Reshaping a nanobody against a bacterial cupin

The target is a bacterial cupin type-2 domain-containing protein: MRKRGQNVMTEPHRTDGEWQSISPDIRRKVLSPGERMMSMLIDFKKGGYGAEHAHPHEQLGFVLSGKIRMKLGGEEKVVHAGEQIYVPGDVPHDVLALEDSLVLETFTPLRHDLLEAAGIIIHKETGNQP

The starting nanobody is: EVQLVESGGGLVQPGGSLRLSCAASGFTISKYNMYWVRQAPGKGLEWVSEINRVEDTTKYADSVEGRFTISRDNAKNTLYLQMNSLRPEDTAVYYCAKQDFTLPLDQLDDESRGQGTLVTVSS

In silico complex, binder last:
Amino acid sequence: MRKRGQNVMTEPHRTDGEWQSISPDIRRKVLSPGERMMSMLIDFKKGGYGAEHAHPHEQLGFVLSGKIRMKLGGEEKVVHAGEQIYVPGDVPHDVLALEDSLVLETFTPLRHDLLEAAGIIIHKETGNQP
Amino acid sequence: EVQLVESGGGLVQPGGSLRLSCAASGFTISKYNMYWVRQAPGKGLEWVSEINRVEDTTKYADSVEGRFTISRDNAKNTLYLQMNSLRPEDTAVYYCAKQDFTLPLDQLDDESRGQGTLVTVSS
């Protein structure tokens, strides 16, 4: 049996977050935050808009149902149910729900800002071990 | 620097009207979905109305539909809320908000909303 002085989460998955309303047209739930990656569900009402932003994290957006339009690096793309879009790090992107849509987004590395907003605490490892 | 400044609040009798204004600077309001939210004494933030950047379509909370009208003047970069047939339940601090994709509605901070304007509906 071995114990280590780690500040890193010791379970494979943390508890999923609760649904949170981001806007009247958008709610979001953190899924399965791990050591290096996490997902979330985003539930859009038609016309829901995620304003253009960028982050260093790579992002996958898989459309579970509905249809979205993403402006990615100045290029507009329509993503249908069953399709996925890749967002490279630091590329500006927005999203518009063209109909009621459910999207699974996955990020690496962890979006600590989103975890904090969901009330999920991830303890960081503070040292190296040989 | 993004700033939102609400005005037009005050004391009004039930059945009365007020028009709220929100002057925006540091961004162009026509490029965003814009919201009015409110906070009644001792309660959390409640969404009131939205104007969508796509074709300026509007939506309202059930409690205000038919009584409140959201609009914007893009030349003045200003958002409005016309409030008619006011009820005591409408008493709250009213904030305009720019959409924040990171923060939930009940955690909006001063960078996503203004300082608010108080509306008191009382006999």

The nanobody leans mainly on CDR3. Its Phe101 nestles among target Ile22, Ile26, Gly50 and His53, its Phe101 and Thr102 backbones hydrogen-bond to target Arg28, and its Leu105 pairs backbones with target Ser21. Elsewhere, binder Asn33 and Arg53 rest against target Tyr49, and binder Lys59 forms a salt bridge with target Asp25.

Every structure and outcome here comes from computation, not measurement. Numbering is sequential along each chain rather than by an antibody scheme. Substitutions are always in the binder, and each mutant is built on and compared with the best design so far, called the template.

What follows from changing glutamate 50 to lysine, arginine 53 to tyrosine and aspartate 100 to valine? Arg53 lies against target Tyr49, while Glu50 and Asp100 graze target Pro24 and Ile22, respectively.

Prediction: Computed binding goes down sharply. No reliable pose emerges, so contacts cannot show which substitution is responsible.

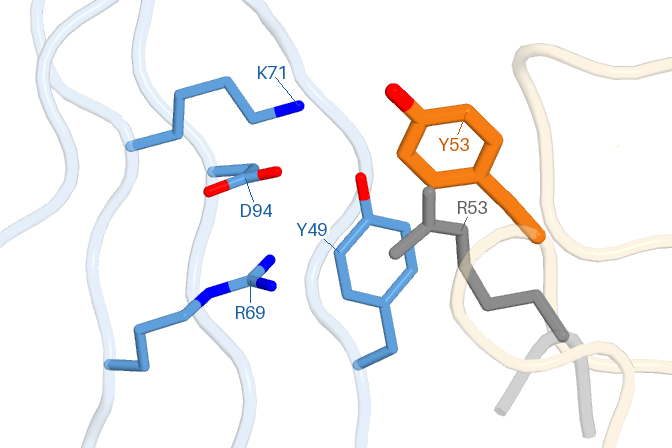
Arginine 53 to tyrosine near target Tyr49, with the old side chain gray, the new one orange and target residues blue. Only one of the repeated predictions is pictured each time, with dashes for its possible hydrogen bonds; the text goes by what most predictions agree on, which may be fewer bonds.

How does CDR3 respond to glutamine 99 to glutamate and proline 104 to alanine? Gln99 brushes target Tyr49 and Ala51, and Pro104 meets target Gln20.

Prediction: The mutant falls far behind and cannot be placed reliably. A new charge at position 99 may be costly, though the pair leaves that unresolved.

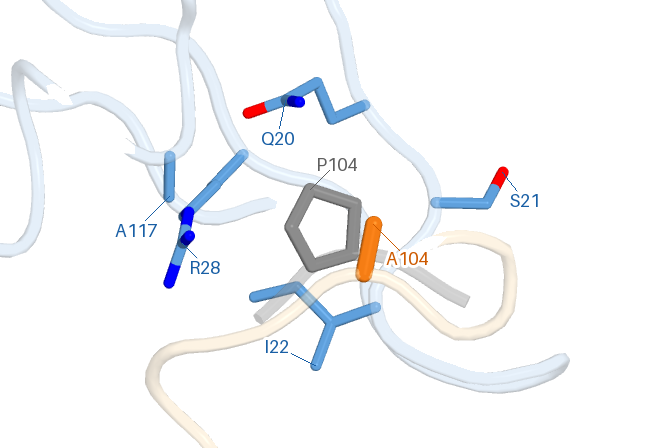
Proline 104 to alanine beside target Gln20 and Ala117.

What about glutamine 99 to isoleucine with threonine 102 to isoleucine? Gln99 skims target Tyr49 and Ala51, while Thr102 contacts target Arg28, Asp113 and Leu114.

Prediction: This pair underperforms in silico, and its placement is uncertain. One possibility is that position 99 needs its neutral amide.

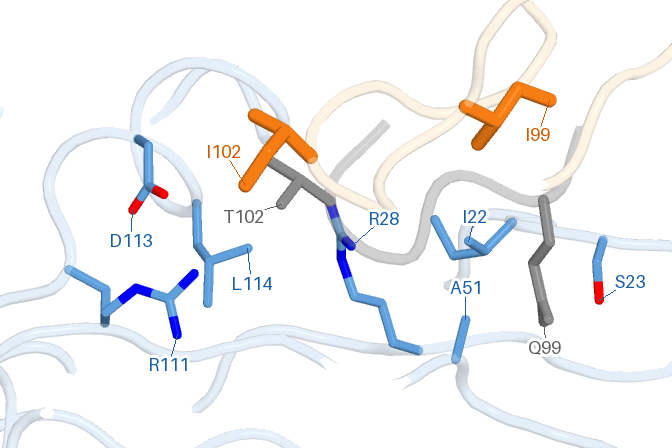
Glutamine 99 and threonine 102 to isoleucine, with target Arg28, Ala51 and Asp113.

Tyr32 and Asn52 of the binder make no lasting target contact. What comes of tyrosine 32 to lysine and asparagine 52 to aspartate?

Prediction: Together they are expected to hurt. The pose is unreliable, and the contacts offer no explanation.

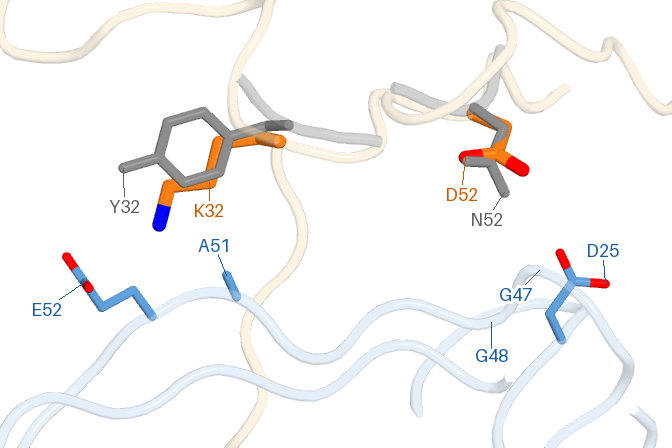
Tyrosine 32 to lysine and asparagine 52 to aspartate, with target Gly47 and Ala51.

What happens with arginine 53 to proline, threonine 102 to isoleucine and aspartate 109 to asparagine? Arg53 touches target Tyr49, Thr102 touches target Arg28, Asp113 and Leu114, and Asp109 has no steady partner.

Prediction: The mutant comes out ahead and becomes the template. Pro53 and Ile102 keep the old contacts, and Asn109 stays free. Binder Asn33 and Gln99 gain hydrogen bonds to the backbones of target Tyr49 and Ala51, respectively, and binder Lys59 settles against target Asp25. Proline may steady CDR2, but no substitution is tested alone.

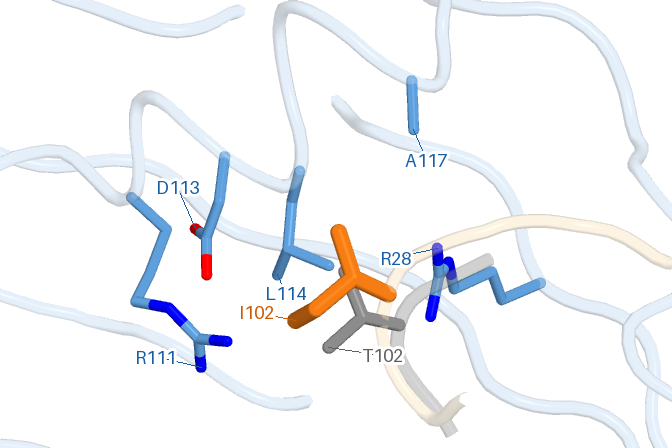
Threonine 102 to isoleucine among target Arg28, Asp113 and Leu114.

Where do proline 53 to glutamate and leucine 105 to proline lead? Pro53 rests on target Tyr49, while Leu105 bonds to target Ser21 and lies along Ile22 and Ser23.

Prediction: Computed binding drops steeply, leaving no dependable pose. Proline lacks a backbone NH, so it could disrupt pairing with the target strand at Ser21.

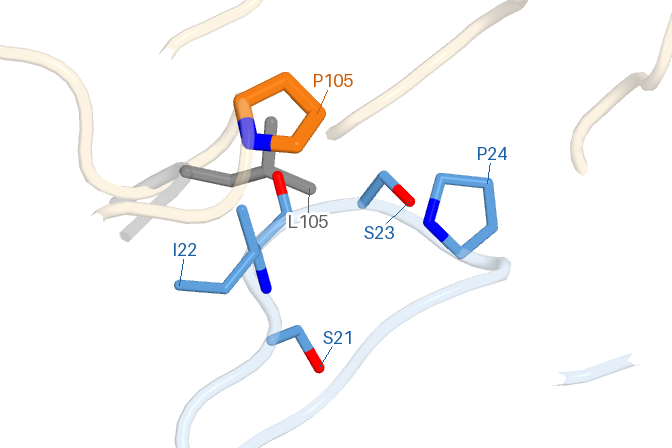
Leucine 105 to proline, overlaid on the template's pose beside target Ser21 and Ile22.

What is the effect of asparagine 33 to tryptophan, proline 104 to tryptophan and leucine 105 to asparagine? The old residues contact target Tyr49, Gln20 and the Ser21 to Ser23 stretch, respectively.

Prediction: The trio underperforms badly in silico and finds no convincing placement. The bulky indole rings may not fit.

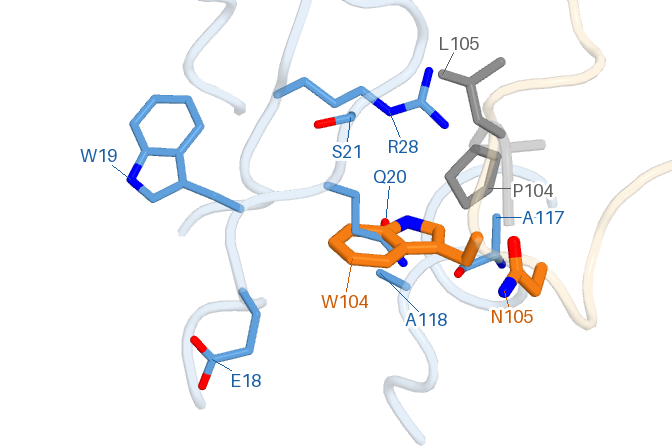
Proline 104 to tryptophan and leucine 105 to asparagine, overlaid on the template's pose near target Gln20 and Ser21.

How do phenylalanine 101 to proline and proline 104 to alanine fare? Phe101 contacts target Arg28, Gly50 and His53, and Pro104 sits against target Gln20.

Prediction: Computed binding is about level, and the template stays. Pro101 keeps Arg28 and His53 but loses Gly50, Ala104 still reaches Gln20, and binder Leu105 leaves target Ile22. Preserving the backbone bond to Arg28 may be enough in this setting.

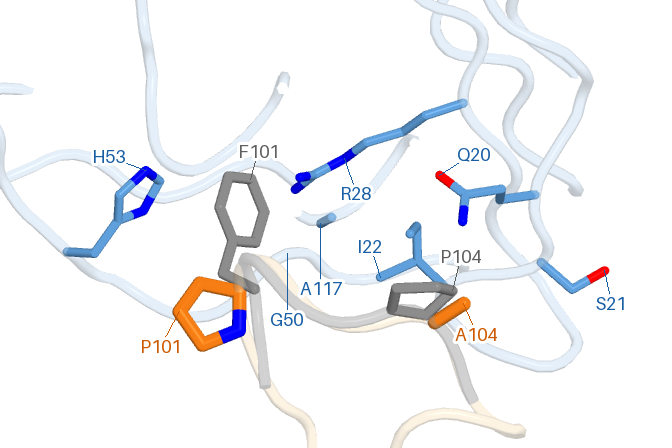
Phenylalanine 101 to proline and proline 104 to alanine, with target Gln20, Arg28 and His53.

What results from leucine 103 to glutamine, proline 104 to tryptophan and glutamine 107 to isoleucine? Leu103 grazes target Ile22 and Ala117, Pro104 meets target Gln20, and Gln107 hydrogen-bonds to the backbone of target Ala117.

Prediction: These are expected to hurt greatly, and no trustworthy pose remains. Isoleucine cannot supply glutamine's side-chain bond, and tryptophan at 104 is again a suspect.

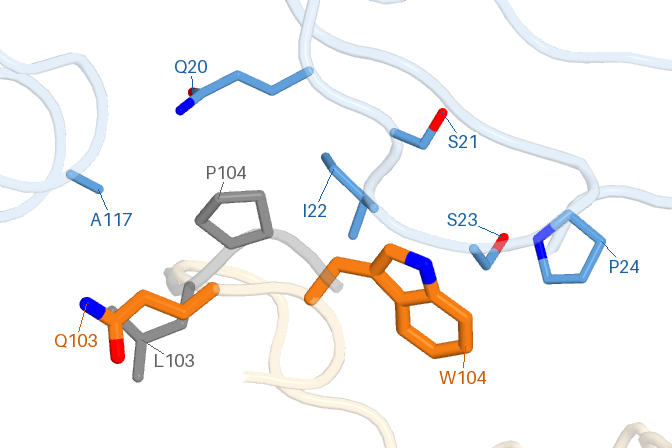
Leucine 103 to glutamine and proline 104 to tryptophan near target Gln20, Ile22 and Ala117.

What about tyrosine 32 to leucine, phenylalanine 101 to histidine and leucine 103 to aspartate? Tyr32 now touches target Ala51, Phe101 contacts target Arg28, Gly50 and His53, and Leu103 brushes target Ile22 and Ala117.

Prediction: The mutant lands far behind, without a settled pose. Polar groups at 101 and 103 may suit the greasy surface around Ile22 poorly.

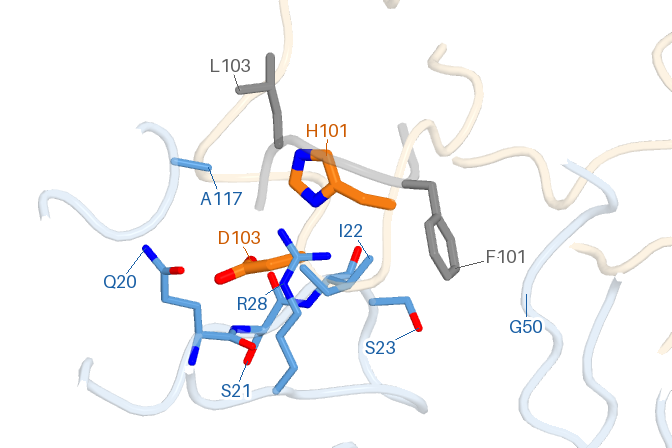
Phenylalanine 101 to histidine and leucine 103 to aspartate, overlaid on the template's pose near target Ile22 and Arg28.

What follows from asparagine 33 to aspartate, lysine 59 to aspartate and phenylalanine 101 to tyrosine? Asn33 bonds to target Tyr49, Lys59 pairs with target Asp25, and Phe101 meets target Arg28, Gly50 and His53.

Prediction: Computed binding goes down. Tyr101 keeps the old contacts, but Asp33 hardly reaches Tyr49, and Asp59 puts a negative charge beside Asp25. Trading a salt bridge for repulsion probably contributes.

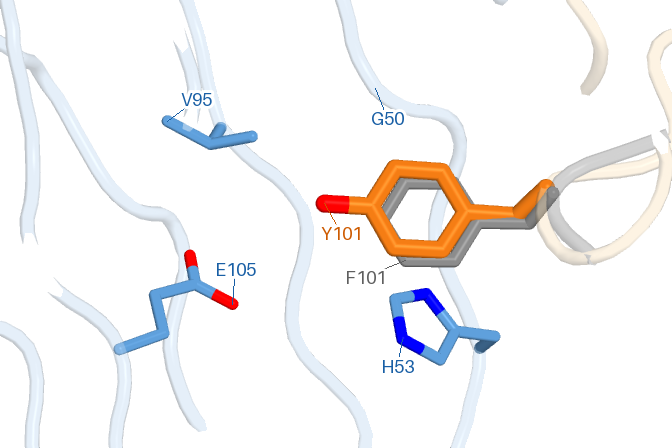
Phenylalanine 101 to tyrosine among target Gly50, His53 and Val95.

How do lysine 59 to asparagine and aspartate 100 to tyrosine compare with the template? Lys59 bridges to target Asp25, and Asp100 skims target Ile22.

Prediction: They underperform by a wide margin in silico, with no credible pose. The missing positive charge, the added bulk or both could be responsible.

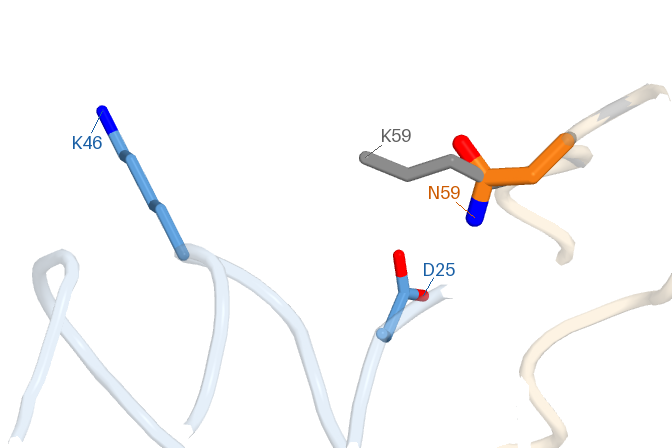
Lysine 59 to asparagine, overlaid on the template's pose near target Asp25 and Lys46.

What comes of aspartate 100 to asparagine with isoleucine 102 to serine? Asp100 grazes target Ile22, while Ile102 bonds to target Arg28 and lies against Asp113 and Leu114.

Prediction: Computed binding goes up, and both substitutions enter the template. Ser102 keeps the backbone bond and adds hydrogen bonds to target Arg111 and Asp113, while Asn100 has no steady contact. Binder Phe101 gains packing against target Ile22, as do Pro104 and Gln107 against target Ala117, though Asn33 loses its packing on target Tyr49. A small hydroxyl plausibly suits the charged patch better than a hydrocarbon, but removing the charge at 100 may also matter.

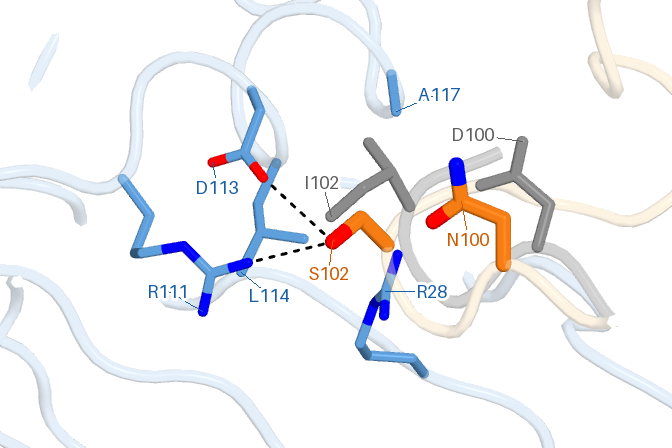
Aspartate 100 to asparagine and isoleucine 102 to serine, with target Arg28, Arg111 and Asp113.

What happens with valine 54 to leucine and leucine 103 to tyrosine? Val54 rests on target Tyr49 and Leu96, and Leu103 brushes target Ile22, Arg28 and Ala117.

Prediction: The mutant comes out behind. Leu54 keeps both partners and Tyr103 presses on Ala117, but binder Tyr32 leaves target Ala51, and the hydrogen bonds from binder Asn52 to target Gly47 and binder Ser102 to target Arg111 disappear. The larger side chains may nudge the nanobody out of position.

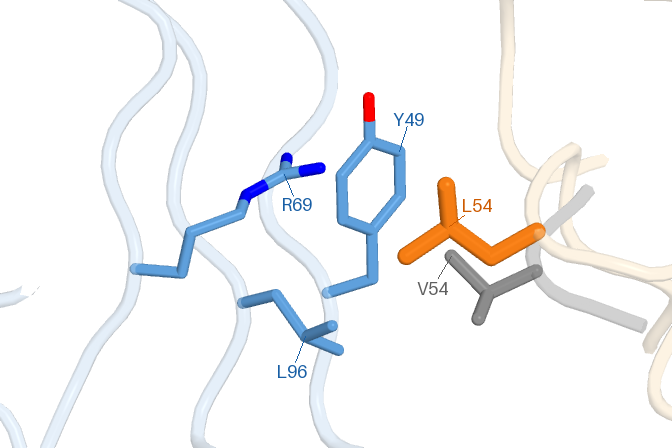
Valine 54 to leucine beside target Tyr49 and Leu96.

Where do asparagine 100 to aspartate and phenylalanine 101 to proline lead? Asn100 has no steady partner, while Phe101 now packs among target Ile22, Ile26, Phe44, Gly50, His53 and Val95.

Prediction: The pair is expected to hurt. Asp100 grazes Ile22, Pro101 retains only His53 and the backbone bond to target Arg28, and binder Ser102 loses its bonds to target Arg111 and Asp113. Proline was tolerated earlier, so the ring may matter more once it is well enclosed, or the restored charge may be the cost.

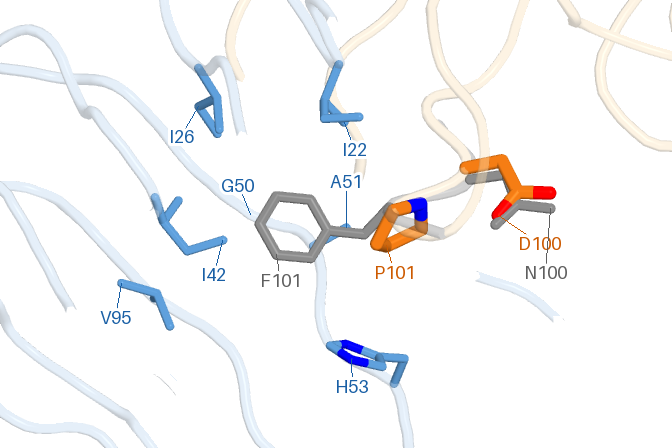
Asparagine 100 to aspartate and phenylalanine 101 to proline, with target Ile22, Ile26 and His53.

What is the effect of asparagine 33 to proline and asparagine 109 to aspartate? Asn33 now only skims target Tyr49 and Ala51, and Asn109 makes no lasting contact.

Prediction: This mutant outperforms the template in silico and replaces it. Pro33 lies against Tyr49, while Asp109, the starting residue, stays free. Proline rings often pack well on aromatic rings, making position 33 the likelier contributor, although it is not isolated.

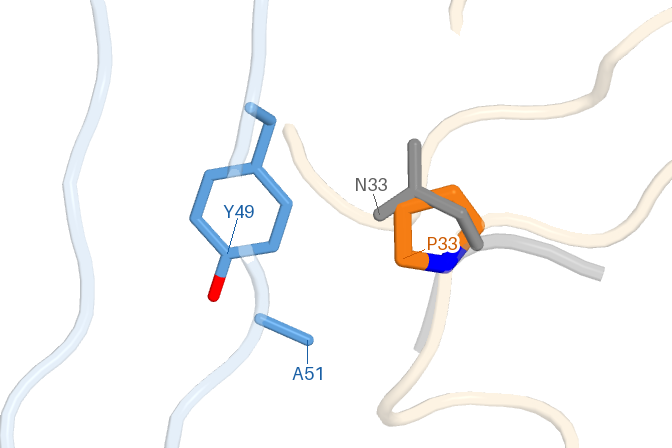
Asparagine 33 to proline beside target Tyr49 and Ala51.

That mutant is the best design overall: EVQLVESGGGLVQPGGSLRLSCAASGFTISKYPMYWVRQAPGKGLEWVSEINPVEDTTKYADSVEGRFTISRDNAKNTLYLQMNSLRPEDTAVYYCAKQNFSLPLDQLDDESRGQGTLVTVSS

It carries asparagine 33 to proline, arginine 53 to proline, aspartate 100 to asparagine and threonine 102 to serine. It comes out far ahead of the start in the prediction, with a confidently modelled interface.

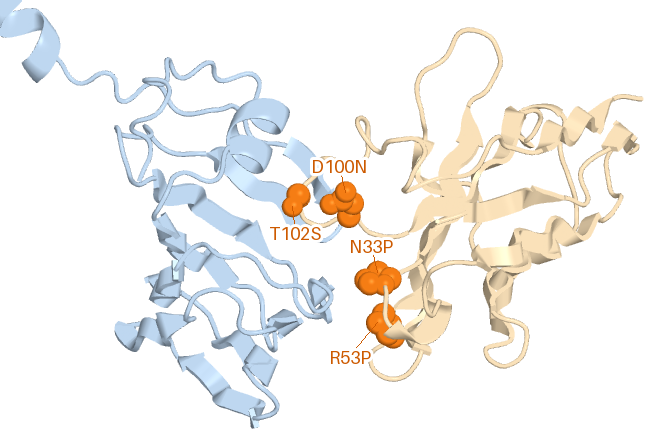
The final complex, with the target pale blue, the binder pale orange and side chains that differ from the start as orange spheres.

Because substitutions came in groups, preferences at single positions remain inferences. In CDR3, the predictions favor phenylalanine at 101 for the target's hydrophobic pocket of Ile22, Ile26, Ile42 and Phe44, a neutral amide at 100, and a small hydroxyl at 102 for target Arg111 and Asp113. They also favor keeping the backbone bonds from binder 101 and 102 to target Arg28 and from binder 105 to target Ser21, along with glutamines at 99 and 107 to bond the target's backbone.

Outside CDR3, they favor compact nonpolar residues at binder 33, 53 and 54 around target Tyr49, and a positive charge at binder 59 facing target Asp25. They disfavor combinations that put tryptophan at 104, enlarge 54, or replace Lys59, Gln99, Leu103 or Leu105 in the binder.